Engineer: The target is a bacterial peptidase S24/S26A/S26B/S26C domain-containing protein.

Target sequence: MQNYNEILEKLKDILSKELDNKKVFDKDIAQSLNINYDVFRKNKQYNRVPYLEIMQFLAKRNISINWFFFNQLPESLIENTSNYIILKYQKNIIGSAGGGAINYEINPEPLVIDKQLLDYINSSYKYTEVLEVFGESMEPDIKDGSLIFIDKSKKDIDDKNIFLINTKDGLYVKSINVNNDKVILKSNNHTFNDIYLDIDEVDVIGKVCGLLISI

Starting minibinder: MTQEEKIDLKMLIFLLETKILLQFIEDNFGEEEYKEIEEIVYENTAIQMARLEEEKRQVREANQ

Predicted complex (target, then binder):
């Protein structure tokens, strides 16, 4: 992280541009951060960076917090990160008990992953998403808190693979058999009954290419 | 490196920086203060990521 004097110079530069390149004094900075000037002076004296107030200042102006604190990385680091990709990670998947669609795309987070993992599970770089599953609506094959890797480019049903399927009763992770206009969702656990649906009731989201279970 | 690949790398670097920043904040602040800062950082990150996604879309259209 930058030292406080560097941070103050950046703040002065931002404020100076807002004031048509006029000089900016410490009192102006304190006022812009909503900090009492005596507190500001103490912070400067003891090298106590007011990160919350600075981040609020930046956010209000739509200035990149990352740019402000980090600058862009050197070109050499760019070459070292070329093997990574960014996946959508669905942290707050909630199963529906009713006949409504489950909105699994609420507030996706970025997940940085090595391309080798996707190569290993044979999942698309472009169309893979990761879901963190909560609750018991995903019985029997997925425990609460498990991660599943879904390749959304692979929606063709076959009897060899496992799919993420949206139905009126919620999300399922199952093997699928299609017989005429009927769809059979098959459980790997023999103690659970197969689920019979009409083909119109099944929305294939994608193929499960990976499953990560904490123990 | 193509223009699209450079944008993907900027997105990756941006997310790594976000992780580093949030770890620093978590290490240096109390739980309530951390949660407020975390919300600000994530919201700011989402705006910047949307700008990078738009830049990437424009590069794709220019190459067609």
């Amino acid at each position: 992280m930058q030292n406080y004097n560097e941070i103050l110079e950046k703040l002065k530069d931002i404020l100076s541009k807002e004031l048509d390149n006029k000089k900016v004094f410490d009192k102006d900075i304190a006022q812009s951060l909503n900090i009492n000037y005596d507190v500001f002076r103490k912070n400067k004296q003891y090298n106590r960076v007011p990160y919350l107030e600075i981040m609020q200042f930046l956010a209000k102006r739509n200035i990149s917090i990352n740019w402000f604190f980090f600058n862009q990385l050197p070109e050499s680091l760019i070459e070292n990160t070329s093997n990574y990709i960014i996946l959508k990670y669905q942290k707050n998947i909630i199963g529906s008990a009713g006949g409504g669609a489950i909105n699994y795309e609420i507030n996706p987070e970025p997940l940085v992953i090595d391309k080798q993992l996707l190569d290993y599970i044979n999942s698309s770089y472009k169309y893979t998403e990761v879901l963190e599953v909560f609750g018991e609506s995903m019985e029997p094959d997925i425990k609460d808190g498990s991660l599943i890797f879904i390749d959304k480019s692979k929606k063709d049903i076959d009897d060899k693979n496992i799919f993420l399927i949206n139905t009126k009763d919620g999300l399922y992770v199952k093997s699928i058999n299609v017989n005429n206009d009927k769809v059979i969702l098959k459980s790997n656990n023999h103690t659970f009954n197969d689920i019979y649906l009409d083909i119109d009731e099944v929305d294939v989201i994608g193929k499960v290419c990976g499953l990560l279970i904490s123990i | 490196m193509t223009q699209e690949e450079k944008i993907d790398l900027k997105m990756l670097i941006f997310l790594l920086e976000t992780k580093i920043l949030l770890q620093f904040i978590e290490d240096n602040f109390g739980e309530e203060e951390y949660k407020e800062i975390e919300e600000i950082v994530y919201e700011n990150t989402a705006i910047q990521m949307a700008r990078l996604e738009e830049e990437k879309r424009q590069v794709r259209e220019a190459n067609q």

Every structure and effect on binding here is a computational prediction, not a measurement. What happens with F14E/Q48W?

Analyst: The pair is predicted to be strongly beneficial and becomes the incumbent. In the binder's first helix, Glu14 keeps Phe14's backbone hydrogen bond to target Asn66 and replaces ring packing with a side-chain hydrogen bond, suiting that polar amide. In the second helix, Gln48 lay against target Ser64, while the broader Trp48 also reaches Ile63. The binder shifts, bringing its Val41 onto target Met55 and Ile65. Either change could contribute.

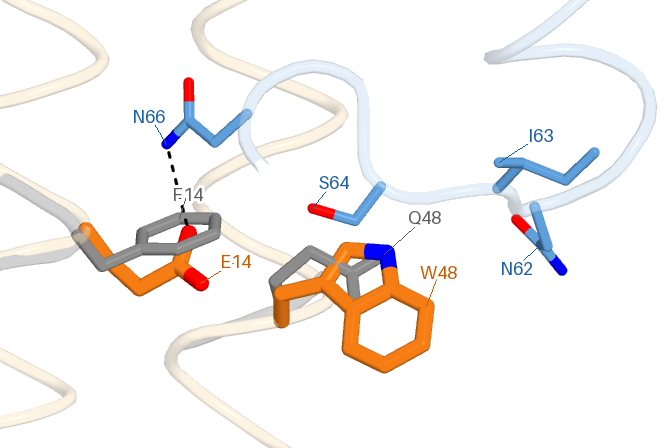
F14E/Q48W by target Asn62, Ile63, Ser64 and Asn66 (blue), with old side chains gray, new ones orange and the old binder overlaid on the new pose. These views use one predicted model apiece and draw its polar contacts as dashes; a bond that most other predictions lack is treated as absent in the text.

Engineer: What about I25E, in the first helix?

Analyst: It is predicted to be severely deleterious. Ile25 rests against target Tyr51, and the mutant cannot be placed reliably. A charge is probably costly in this hydrophobic patch.

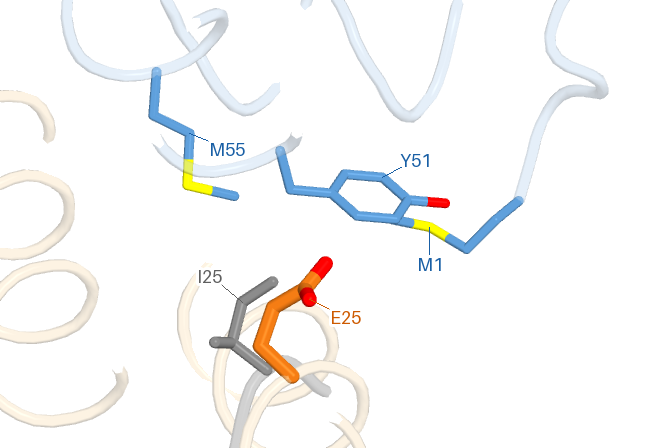
I25E with target Met1, Tyr51 and Met55.

Engineer: And W48S?

Analyst: The calculation disfavors it. Tryptophan covers target Ile63 and Ser64, whereas serine only grazes Ser64. The binder moves, its Leu21 leaving target Phe69 and its Val41 leaving target Met55 and Ile65. The large ring may help seat the wider interface.

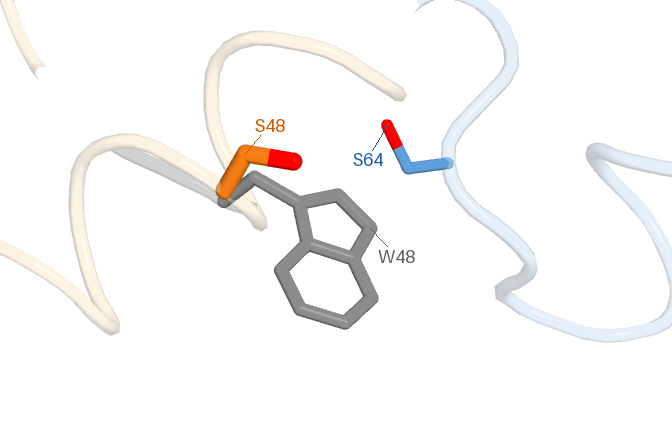
W48S by target Ser64, with the old binder overlaid on the new pose.

Engineer: How does E14D/W48S compare?

Analyst: It is inferior to the incumbent by the score. Asp14 preserves the hydrogen bonding to target Asn66, but Ser48 finds no lasting contact. A salt bridge appears between binder Lys19 and target Glu109 without rescuing the mutant. Since W48S is disfavored alone, aspartate need not be at fault.

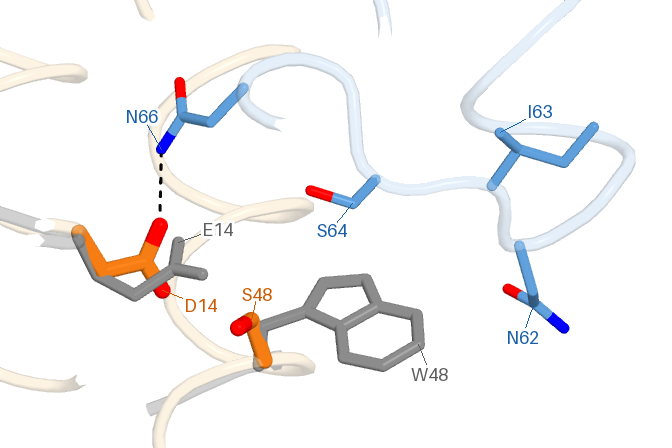
E14D/W48S with target Asn62, Ile63, Ser64 and Asn66.

Engineer: What does F29L/V41R do?

Analyst: It is predicted to be very harmful. Phe29, in the loop between the binder's helices, sits against target Tyr51, and second-helix Val41 against target Met55 and Ile65. The mutant has no dependable placement. Forcing a long, charged arginine into that nonpolar spot is a plausible cause, though the changes are not separated.

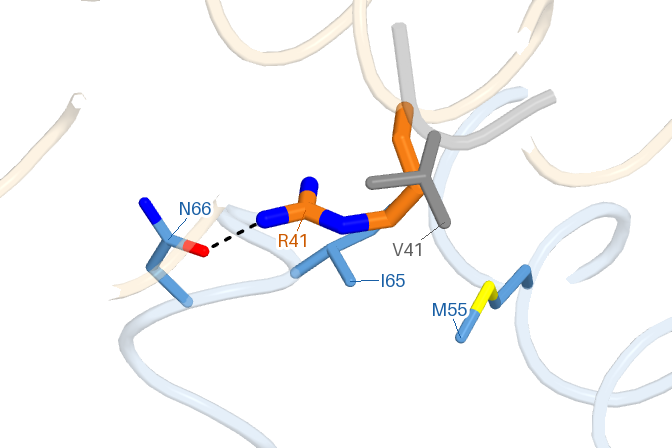
V41R with target Met55, Ile65 and Asn66.

Engineer: And E14F/I40V?

Analyst: The calculation strongly disfavors it. Phe14 gives up the side-chain hydrogen bond to target Asn66 for packing. In the second helix, the shorter Val40 keeps target Met55 but loses Gln56, and the shifted binder also loses its Val41 contacts. This fits a preference for a hydrogen-bonding residue at 14, but Val40 may share the blame.

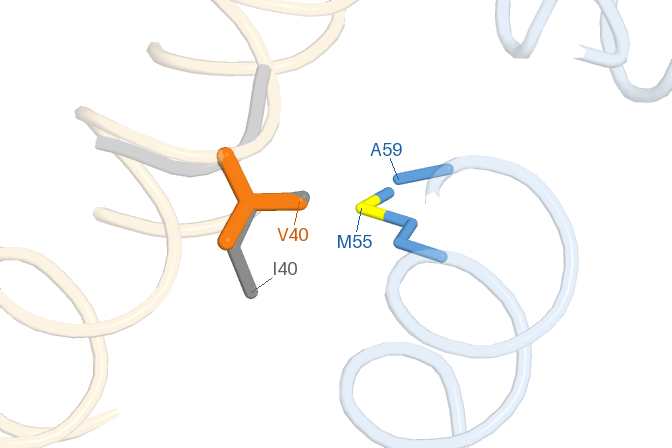
I40V by target Met55 and Ala59, with the old binder overlaid on the new pose.

Engineer: What about E17Q/F24Y, both in the first helix?

Analyst: This mutant is superior by the score and becomes the incumbent. Residue 17 still lies against target Asn66 and Phe70, and residue 24 against target Met1 and Tyr51, although the pose shifts. Removing a charge beside an aromatic ring might help, as might the added hydroxyl, but the unchanged partners leave the cause open.

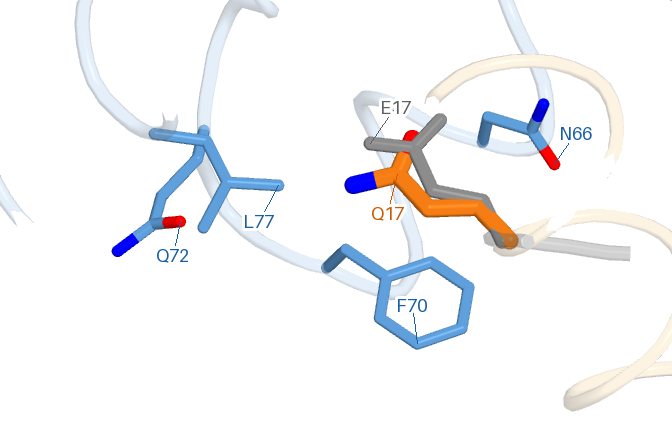
E17Q with target Asn66, Phe70, Gln72 and Leu77.

Engineer: How does V41W/N44F fare?

Analyst: It is predicted to be highly deleterious, and no trustworthy pose emerges. In the second helix, Val41 fits against target Met55 and Ile65, while Asn44 hydrogen-bonds to the backbone of target Ile63 and Ile65. Phenylalanine's side chain cannot make those bonds, and the two bulky rings probably crowd the site.

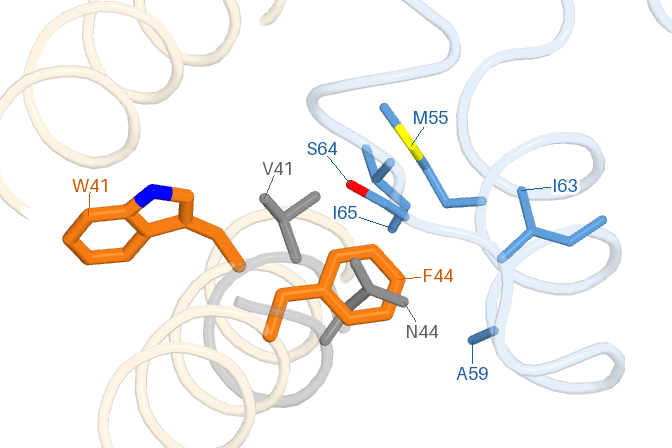
V41W/N44F overlaid on the earlier pose, with target Met55, Ala59, Ile63, Ser64 and Ile65.

Engineer: And L21Y/Y24V?

Analyst: It is far inferior by the score, with no reliable binding geometry. Leu21, in the first helix, nestles among target Met1, Met55, Phe69 and Phe70, where tyrosine may be too large and polar. Val24 also removes the ring that meets target Met1 and Tyr51. Either change could be responsible.

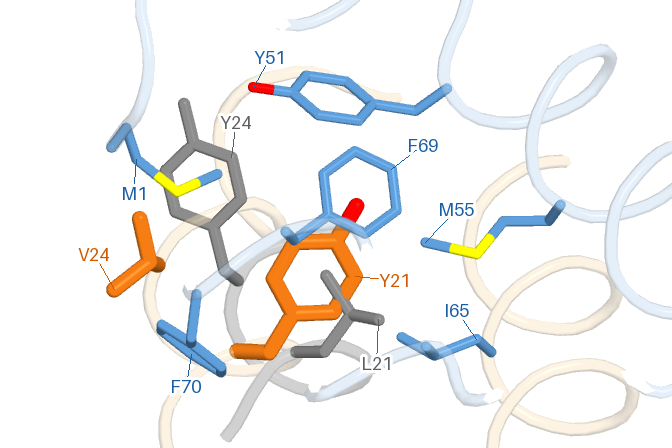
L21Y/Y24V with target Met1, Tyr51, Met55, Ile65, Phe69 and Phe70.

Engineer: What comes of K10L/Y24F?

Analyst: It is predicted to be harmful. Lys10, in the first helix, lies along target Pro74 and Glu75 and forms a salt bridge with the latter, while leucine keeps only Pro74. Phe24 retains tyrosine's partners. The lost charge pairing may explain this, though the missing hydroxyl could matter too.

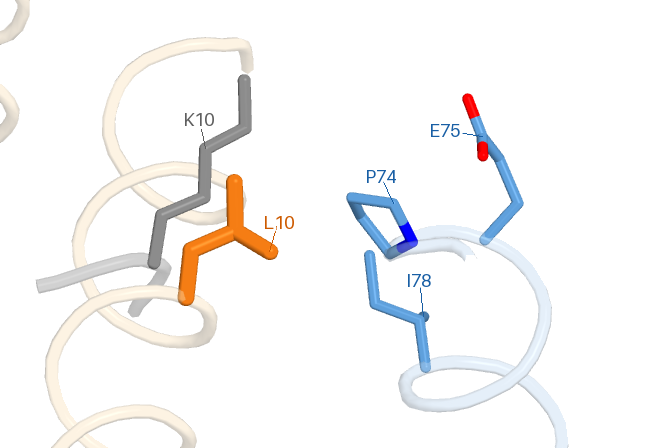
K10L with target Pro74, Glu75 and Ile78.

Engineer: What about F29V, in the loop?

Analyst: The calculation favors it, making it the incumbent. Valine keeps phenylalanine's contact with target Tyr51, and binder Ile25 gains one with target Met55. The smaller side chain perhaps lets neighboring residues settle closer.

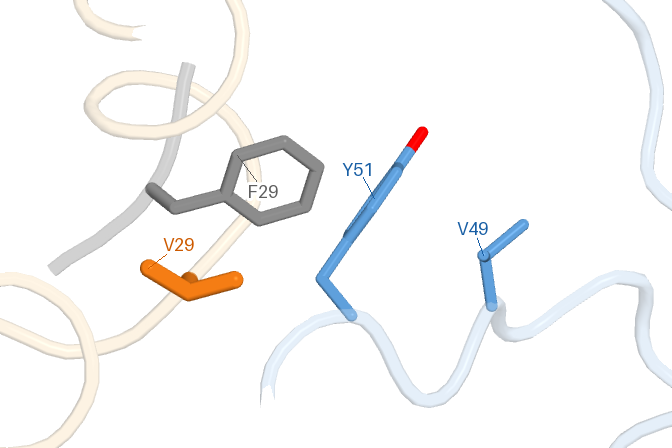
F29V with target Val49 and Tyr51.

Engineer: And I13M/E33T, one in each helix?

Analyst: The pair is predicted to be neutral, so the incumbent stays. Ile13 meets target Pro74, Leu77 and Ile78; methionine keeps Leu77 and trades the others for Ile86, still a hydrophobic match. Thr33 only brushes target Leu52, where Glu33 packed, but removes a negative charge near target Glu53. Gains and losses may cancel.

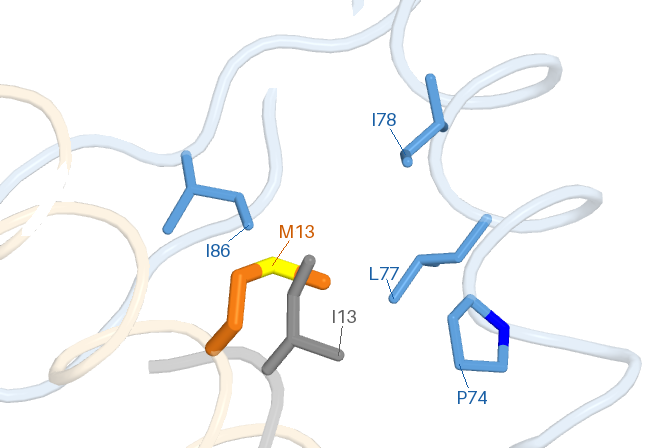
I13M with target Pro74, Leu77, Ile78 and Ile86.

Engineer: How about T45N, in the second helix?

Analyst: It is predicted to be harmless but no improvement, and is not kept. Both side chains merely skim target Asn66, so little seems to depend on this contact.

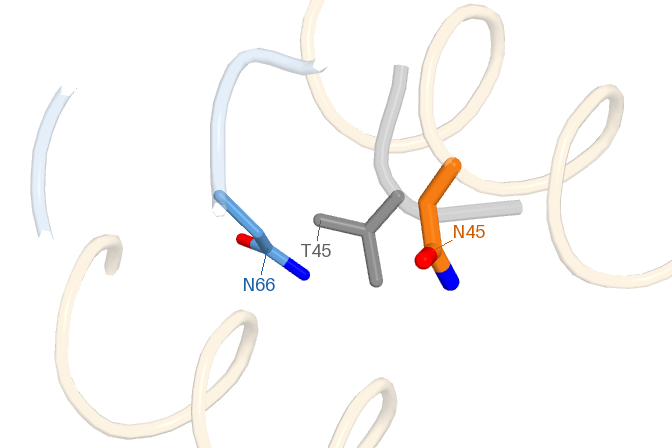
T45N with target Asn66.

Engineer: What does E33A do?

Analyst: It is about level by the score, and the incumbent stands. Alanine removes both the packing on target Leu52 and the like charge near Glu53. Together with the threonine mutant, this suggests Glu33 is dispensable.

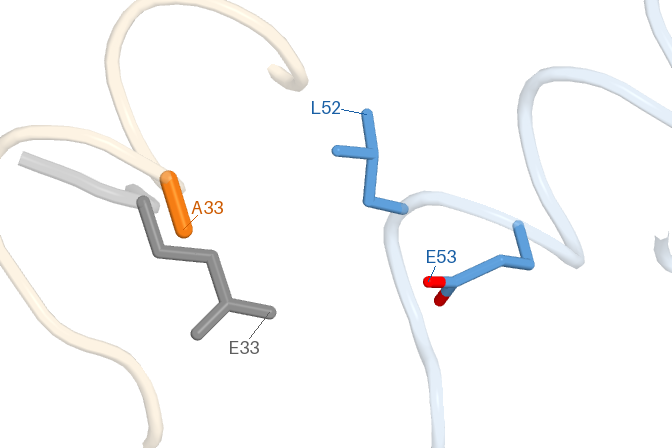
E33A with target Leu52 and Glu53.

Engineer: And N44Q?

Analyst: It is predicted to be strongly deleterious. Glutamine touches target Ala59 and Ile65 but loses asparagine's hydrogen bonds to the backbone of target Ile63 and Ile65. The amide is the same, so the extra methylene probably carries it out of register.

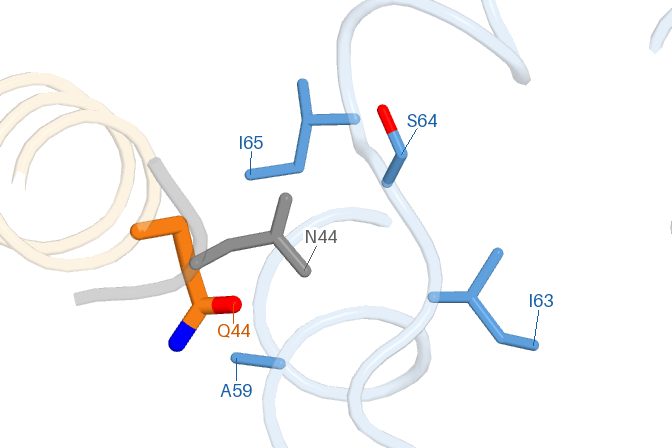
N44Q with target Ala59, Ile63, Ser64 and Ile65.

Engineer: What about I37M, in the second helix?

Analyst: The calculation disfavors it. Both residues contact target Tyr51, Leu52 and Met55, but binder Lys10, Glu14 and Val29 lose packing on target Glu75, Pro74 and Tyr51, respectively. Branched isoleucine may hold the interface more firmly than flexible methionine.

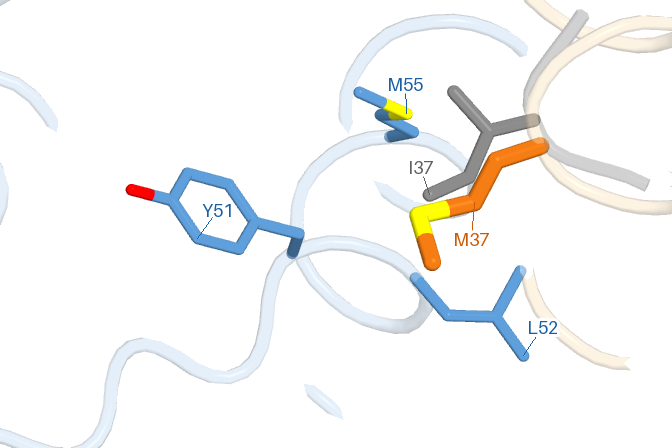
I37M with target Tyr51, Leu52 and Met55.

Engineer: And I40Y?

Analyst: It is inferior by the score. Ile40 touches only target Met55, while tyrosine adds Leu52, Gln56 and Ala59. However, binder Ile13 and Glu14 lose target Pro74, and binder Ile25 loses target Met55. Accommodating the ring seems to cost more elsewhere than it gains locally.

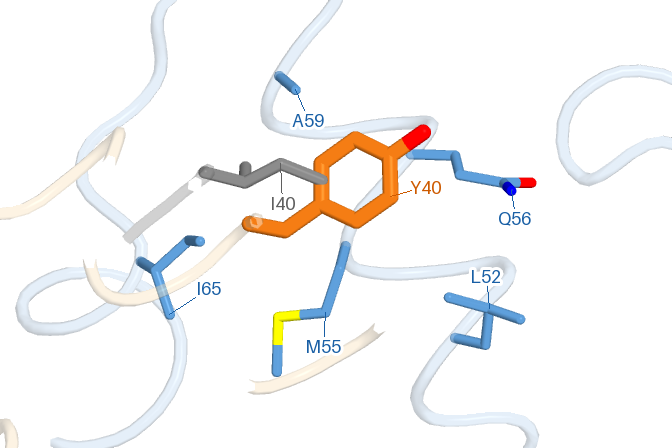
I40Y with target Leu52, Met55, Gln56, Ala59 and Ile65.

Engineer: Which design comes out best overall?

Analyst: The one carrying F14E/E17Q/F24Y/F29V/Q48W, which is far superior to the start by the score and has a confidently predicted interface.

Its sequence: MTQEEKIDLKMLIELLQTKILLQYIEDNVGEEEYKEIEEIVYENTAIWMARLEEEKRQVREANQ

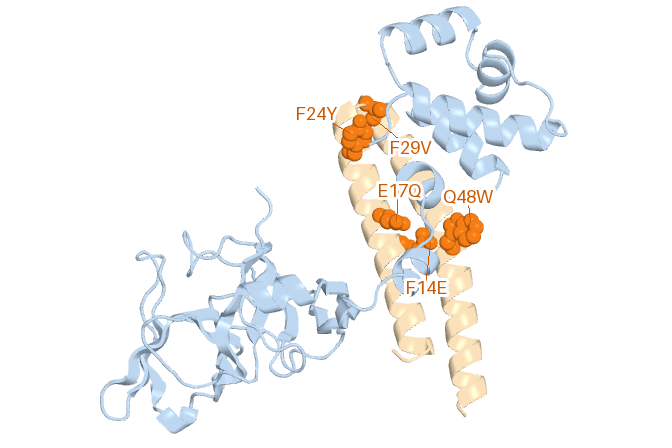
The final complex, with the target pale blue, the binder pale orange and side chains that differ from the start as orange spheres.

Engineer: What does this target want from a binder?

Analyst: The predictions favor moderately sized aliphatic residues at binder positions 21, 25, 29, 37, 40 and 41, covering the target's hydrophobic surface around Tyr51, Met55, Ile65 and Phe70. Beside that patch they favor precise polar contacts: above all Asn44 to the target backbone, and probably Glu14 to target Asn66. Tryptophan is preferred over serine at 48, against target Ser64. Binder Lys10, Gln17 and Tyr24 have support only from paired changes, while positions 33 and 45 look tolerant.

The calculation argues against a negative charge at 25, a longer amide at 44, methionine at 37 and tyrosine at 40. Paired changes also caution against bulky or charged residues at 41 and tyrosine at 21.